User: The target is a DUF2188 domain-containing protein from Solirubrobacterales.

Target sequence: MSAREAKMGQPMYDVIFIDSQGDETPLAQHVSDRDDAAAVAKHEAAERGVGRMVLPGSSKLPNCVCVVPVVSEAA

Starting antibody Fv, numbered sequentially along each chain: VH: QVQLVQSGAEVKKPGASVKVSCKAFGYTFTDYFIHWVRQAPGQGLEWVGWILFNNGETSYAQKFQGRVTMTRDTSISTAYMELSRLRSDDTAVYYCARVDLGDPQEFQSWGQGTMVTVSS VL: DIQMTQSPSSVSASVGDRVTIACQASQYVYSFLNWYQQRPGKAPQLLIYKASNLQSGVPSRFSGSGSGTDFTLTINSLQPEDFATYYCQQGLMEPSTFGGGTKLEIK

The predicted pose of the binder on its target:
């Protein structure tokens, strides 16, 4: 089995900042490693003085830095 | 091992369009991005955009928005980039590059490049 | 957009030398920094991903280091086949952006 076949179906992650108005700012896009995405979120939350969410599937909240899973469904 | 083979060189006049193809060989799943990156003569690398091969979703650099269209045909494992309203500063080698979903490597496989020359 | 600045723009060195190429990002890119080698007339090839990981098949004389905004590519014991242009690239955010390149010439 090729390395590519072994990686099929793995999610990617975006990291976004959601301000008090609910406006979203991308901070990282299509990060393949969940721990890398979490590290970005932790750093950005600390820099902004806001809470951090590391969540596949959790609700977005204002004034947070969110890790959002991005999984493409096959057509 | 995946190989990406691109269509041949093109010579175009200003105002025309060009469509470059990028065919994947060696077996693939559809869970990958095809990125397009160009290189003007004697210059560095400039990202144009990507297409996600499994569903056709695209993202374009802002400077190309409205002039570039990326498509794919899954039945022949081929991605396409069409650039319209060409001008002389679009003269470049256009590369396709592959990124597998979930793979930490960026641009791990590159096509050989397609020279597009735009001259009057 | 994240600007990537490489230095030097060119370097001349002898076989066996240790060469260091620098790359600086205009904003924090964590370890989302890749290095490519481009030989004349050829497509770029991935050398280093995520700042310090060697791509499969890349000789161990290549290494990458750094995080945040300042990164280096090091070639220990330069070989004749290392005669090429090297690019850094950030993969944190779109548009993905490349450094201006460093041309390595062997004396």
């Amino acid at each position: 089995m090729s390395a590519r076949e072994a990686k099929m179906g793995q999610p990617m992650y975006d990291v976004i900042f959601i301000d008090s108005q609910g406006d979203e700012t991308p901070l990282a896009q299509h990060v393949s490693d969940r721990d890398d995405a979490a590290a970005v979120a932790k750093h950005e939350a600390a820099e902004r003085g806001v809470g951090r969410m590391v969540l596949p599937g959790s609700s977005k909240l204002p004034n947070c830095v969110c890790v959002v899973p991005v999984v493409s469904e096959a057509a | 091992q995946v190989q990406l083979v691109q269509s041949g060189a093109e010579v175009k006049k200003p105002g025309a369009s060009v469509k470059v193809s990028c065919k994947a060989f060696g077996y693939t799943f559809t869970d990958y991005f095809i990125h397009w990156v160009r290189q003007a003569p004697g210059q560095g690398l400039e990202w144009v955009g990507w297409i996600l091969f499994n569903n056709g979703e695209t993202s374009y650099a802002q400077k190309f928005q409205g002039r570039v269209t990326m498509t794919r045909d899954t039945s022949i494992s081929t991605a396409y980039m069409e650039l319209s309203r060409l001008r002389s500063d679009d003269t470049a080698v256009y590369y396709c590059a592959r990124v597998d979903l979930g793979d930490p490597q960026e641009f791990q496989s590159w096509g050989q490049g397609t020279m597009v020359t735009v001259s009057s | 957009d994240i600007q990537m600045t490489q230095s030097p723009s060119s370097v001349s060195a002898s076989v066996g030398d240790r060469v260091t190429i620098a790359c600086q990002a205009s904003q924090y890119v964590y370890s989302f920094l890749n290095w490519y080698q481009q030989r004349p007339g050829k497509a770029p090839q991935l050398l280093i991903y995520k700042a310090s990981n060697l791509q499969s098949g890349v000789p161990s004389r290549f290494s990458g280091s750094g995080s945040g905004t300042d990164f280096t590519l090091t070639i220990n014991s330069l070989q004749p086949e290392d005669f090429a242009t090297y690019y850094c690239q950030q993969g944190l955010m779109e548009p993905s952006t490349f450094g201006g390149g460093t041309k390595l010439e062997i004396k």

Advisor: Every structure and effect on binding here is predicted by a model, not measured.

User: What does light-chain Y28->S do in the first step?

Advisor: Predicted affinity falls. The CDR-L1 tyrosine rests against H43 on a target helix, and serine is probably too short to replace it. The variant has no reliable modelled placement, and the starting design remains the reference.

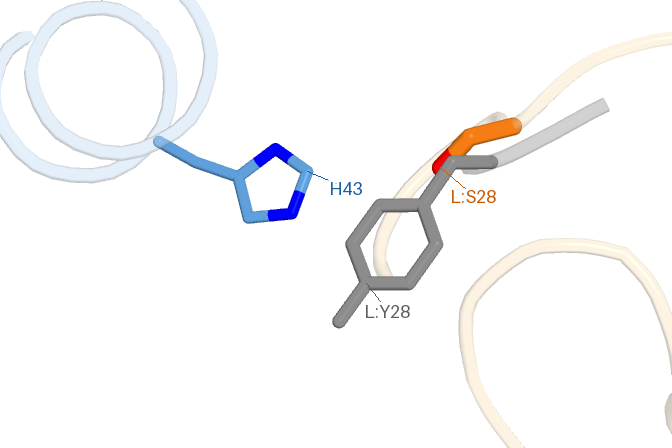
Light-chain Y28->S beside target H43, with the old side chain gray, the new one orange and target residues blue. Only one of the repeated predictions is pictured each time, with dashes for its possible hydrogen bonds; a bond that most other predictions lack is treated as absent in the text.

User: And heavy-chain N54->Y?

Advisor: The calculation disfavors it. In CDR-H2, N54 touches target A74 and shares a backbone hydrogen bond with A75. A bulky ring may disturb that close approach, though the variant's position is too uncertain to tell.

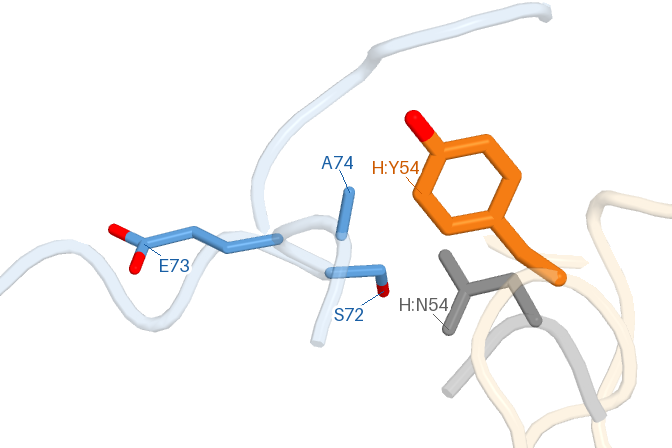
Heavy-chain N54->Y with target S72, E73 and A74.

User: What about heavy-chain P104->N?

Advisor: The modelled interface improves, making this the reference. The CDR-H3 proline only grazes target K7 and S32, whereas asparagine hydrogen-bonds to both the backbone and side chain of S32. That apparently outweighs losses elsewhere: heavy-chain N54 lets go of target A74 and A75, and light-chain F32 leaves target V40.

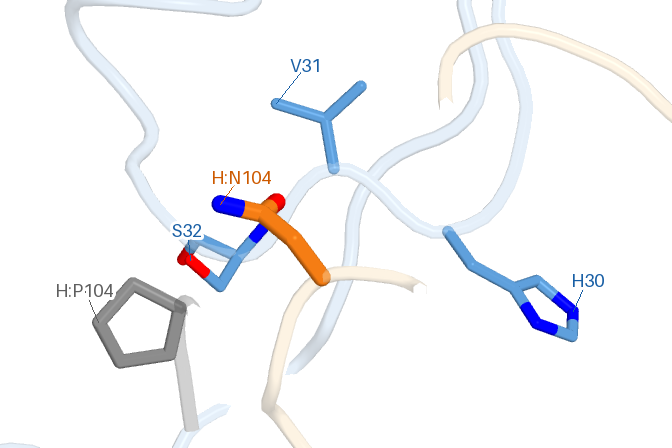
Heavy-chain P104->N near target H30, V31 and S32, with the old binder laid onto the new pose.

User: How does heavy-chain Q108->V compare?

Advisor: Predicted affinity is about the same, so Q108 stays. This CDR-H3 glutamine only brushes target R4 and valine makes no lasting contact, so little seems at stake.

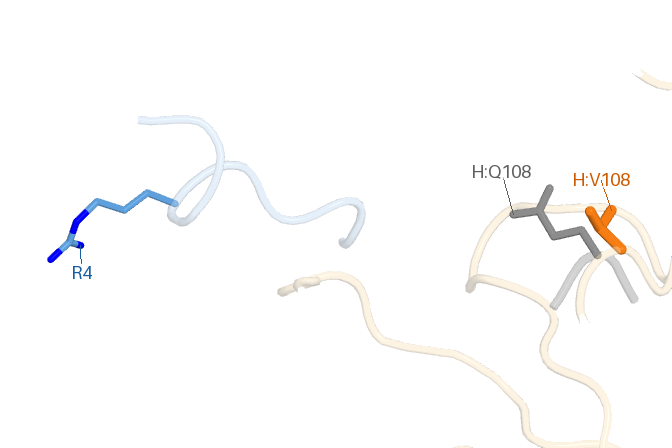
Heavy-chain Q108->V with target R4.

User: What happens with heavy-chain N104->W?

Advisor: It is expected to be a much weaker binder, and the model cannot place it reliably. Tryptophan removes the small amide that hydrogen-bonds to target S32, and its large ring probably crowds that loop.

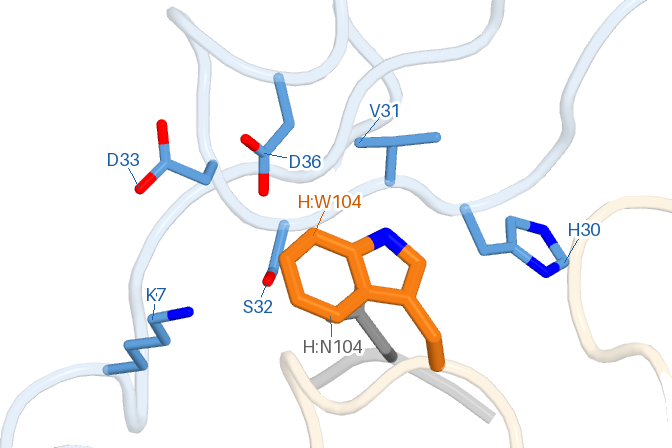
Heavy-chain N104->W with target K7, H30 to D33, and D36.

User: And heavy-chain G56->N?

Advisor: The calculation is essentially indifferent, and the reference stands. Neither residue at this CDR-H2 position makes steady contact with the target.

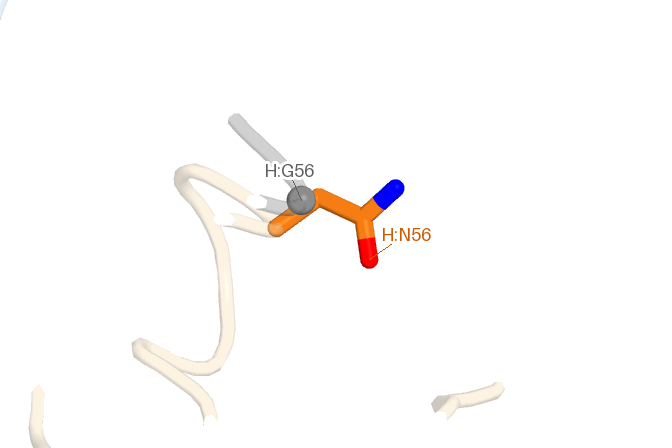
Heavy-chain G56->N, with no target residue close enough to draw.

User: What does light-chain E94->R do?

Advisor: Predicted affinity falls sharply. In CDR-L3, E94 lies against target Q29 and hydrogen-bonds to it through the backbone. The arginine variant has no dependable pose, but a long, positive side chain may be a poor fit beside this target loop.

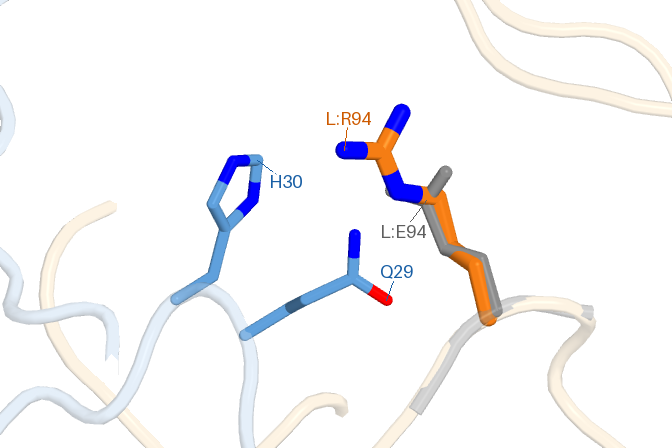
Light-chain E94->R near target Q29 and H30, with the variant laid onto the earlier pose.

User: What about heavy-chain E106->W + light-chain Y30->H + light-chain L92->Y?

Advisor: Together they are computed to be highly unfavorable. In the reference, heavy-chain E106 forms a salt bridge with target R4. Light-chain Y30 covers target V40 and H43 and hydrogen-bonds to E44, while light-chain L92 touches target A28 and pairs backbones with Q29.

Tryptophan cannot keep the salt bridge, histidine has less reach than tyrosine, and a ring at 92 may crowd the backbone pairing. No trustworthy pose emerges, and no single mutation can be blamed.

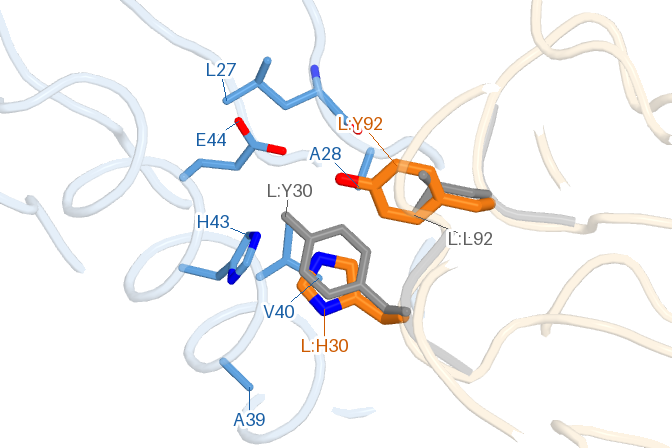
Light-chain Y30->H + L92->Y laid onto the earlier pose, near target L27, A28, V40, H43 and E44.

User: How does light-chain Y28->L fare?

Advisor: The modelled interface holds about level, and Y28 is kept. Leucine lies against target H43 as tyrosine does. Given the serine result, this position seems to need nonpolar bulk, though not necessarily a ring.

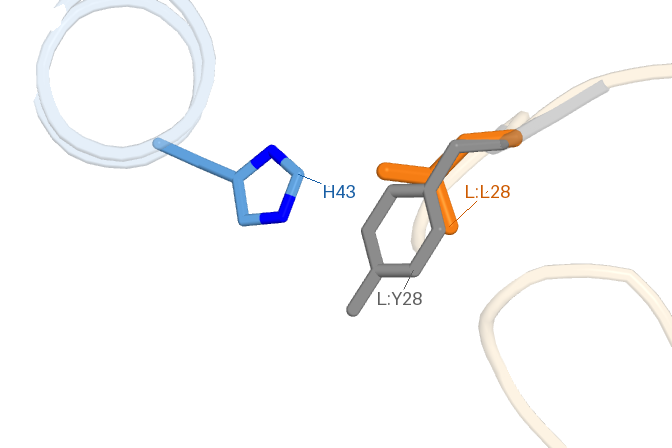
Light-chain Y28->L with target H43.

User: And heavy-chain G102->D?

Advisor: This mutation is strongly disfavored by the calculation. The CDR-H3 glycine skims target Q10, M12 and S32, and with aspartate the model finds no convincing arrangement. There may be no room for a charged side chain, or the loop may need glycine's flexibility.

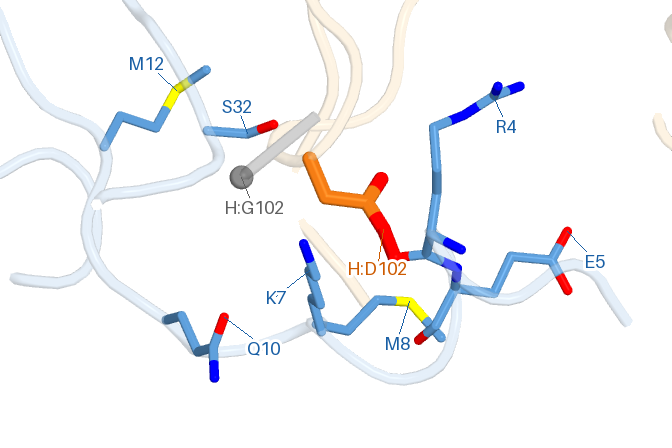
Heavy-chain G102->D with target residues including Q10, M12 and S32.

User: What comes of heavy-chain D103->Q?

Advisor: Predicted affinity rises greatly, and this becomes the reference. The aspartate has only glancing contacts with target R4, K7, M12, H30 and S32. Glutamine settles against R4 and hydrogen-bonds to its backbone, plausibly because it is longer and can donate a hydrogen bond.

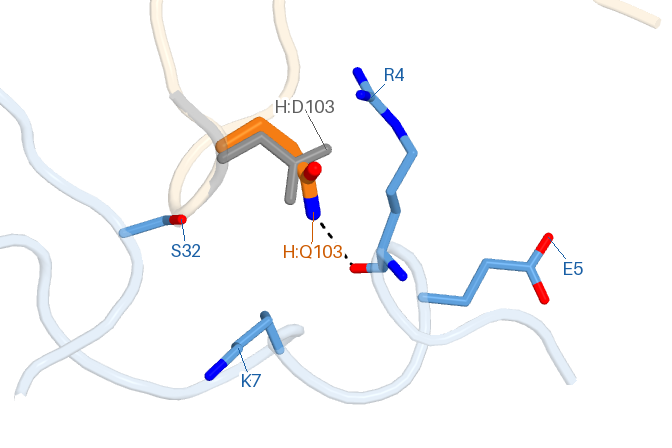
Heavy-chain D103->Q with target R4, E5, K7 and S32.

User: And Q103->Y at that same heavy-chain position?

Advisor: The modelled interface deteriorates. Tyrosine spreads over target R4, E5 and A6, and heavy-chain L101 gains contact with target V71, but the hydrogen bond to the R4 backbone disappears. Extra packing apparently does not make a large ring suit this site.

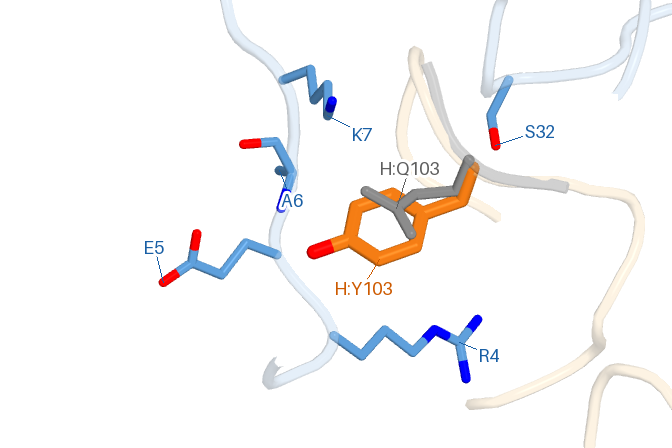
Heavy-chain Q103->Y with target R4 to K7 and S32.

User: What about light-chain Y49->M?

Advisor: Predicted affinity hardly moves, so the reference is unchanged. The framework tyrosine's contact with target R4 goes, as does the salt bridge from heavy-chain E106 to R4. New contacts may compensate: heavy-chain F29 meets target R4, and heavy-chain Q103 meets target K7.

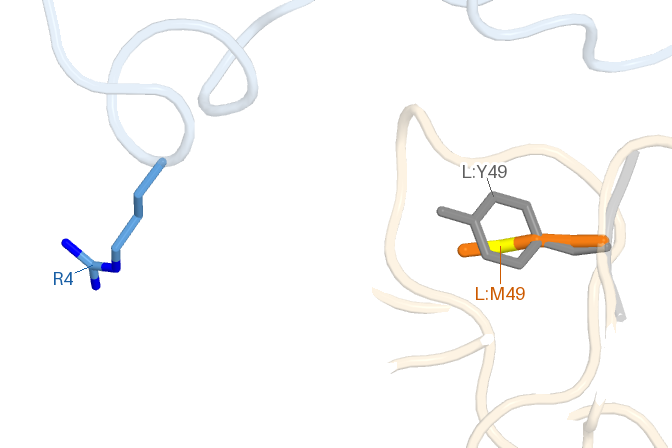
Light-chain Y49->M with target R4.

User: How does light-chain M93->F turn out?

Advisor: A far weaker binder is expected. The CDR-L3 methionine fits against P26 and L27 on a target strand. A rigid ring may be unable to follow that surface as a flexible chain does, although the variant yields no reliable structure to check.

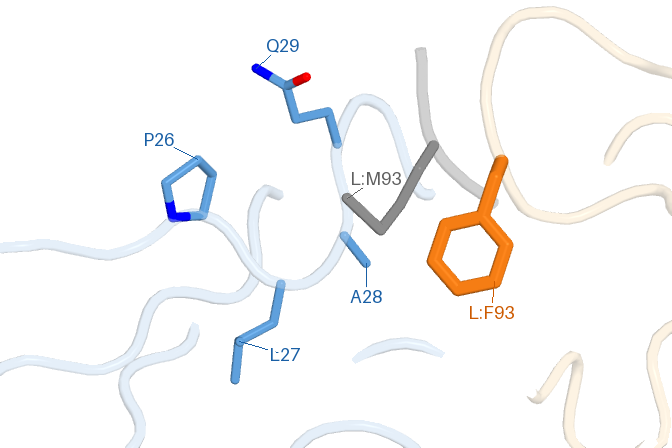
Light-chain M93->F with target P26 to Q29.

User: What does heavy-chain D31->G + heavy-chain Q103->S + light-chain E94->Y do?

Advisor: The calculation favors this step, and all three mutations enter the reference. Light-chain Y94 keeps the packing and backbone hydrogen bond with target Q29, and adds packing and a hydrogen bond with H30. Heavy-chain S103 gives up glutamine's hold on target R4 and only brushes M12, H30 and S32. Heavy-chain position 31, in CDR-H1, has no steady contact either way. The tyrosine is a plausible source of the gain, but no variant isolates it.

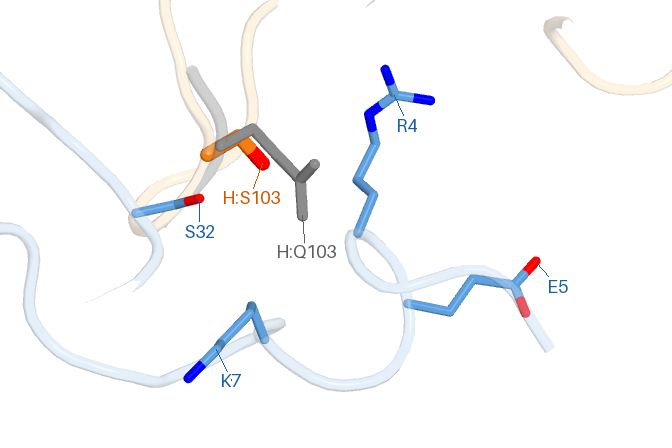
Heavy-chain Q103->S with target R4, E5, K7 and S32.

User: And heavy-chain F33->H?

Advisor: It is computed to be roughly neutral, so F33 stays. The CDR-H1 phenylalanine sits against target M12 and H30, which histidine scarcely reaches. The contacts do not explain why that costs so little.

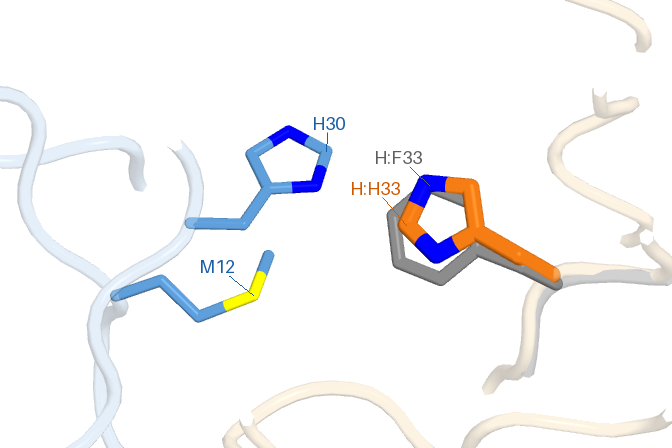
Heavy-chain F33->H with target M12 and H30.

User: Which design is best overall?

Advisor: It carries heavy-chain D31->G + D103->S + P104->N and light-chain E94->Y. It has a confidently modelled interface and is expected to be a much stronger binder than the start.

Final sequence: VH: QVQLVQSGAEVKKPGASVKVSCKAFGYTFTGYFIHWVRQAPGQGLEWVGWILFNNGETSYAQKFQGRVTMTRDTSISTAYMELSRLRSDDTAVYYCARVDLGSNQEFQSWGQGTMVTVSS VL: DIQMTQSPSSVSASVGDRVTIACQASQYVYSFLNWYQQRPGKAPQLLIYKASNLQSGVPSRFSGSGSGTDFTLTINSLQPEDFATYYCQQGLMYPSTFGGGTKLEIK

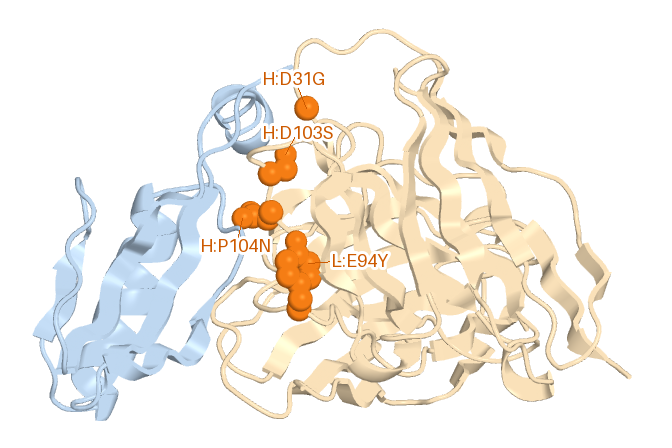
The whole final complex, with the target pale blue, the binder pale orange and side chains that differ from the start as orange spheres.

User: What does this target want from a binder?

Advisor: The predictions favor a close fit along target P26 to S32. On the light chain, that means flexible M93 against target P26 and L27, L92 against A28 with a backbone bond to Q29, and Y94, tested only in combination, on Q29 and H30. On the heavy chain, it means a small amide at 104 for target S32, Q105 bonding to the Q29 backbone, the F33 and W50 rings on H30, and nonpolar L101 on M12 and S72.

At the target helix, the favored design uses light-chain Y30 on V40, H43 and E44, and light-chain K50 in a salt bridge with D36. Either tyrosine or leucine at light-chain 28 covers target H43.

The predictions also favor keeping heavy-chain G102, with a modest, uncharged polar residue at 103. They argue against aspartate at heavy-chain 102, serine at light-chain 28, arginine at light-chain 94, and large rings at light-chain 93 or heavy-chain 54, 103 and 104.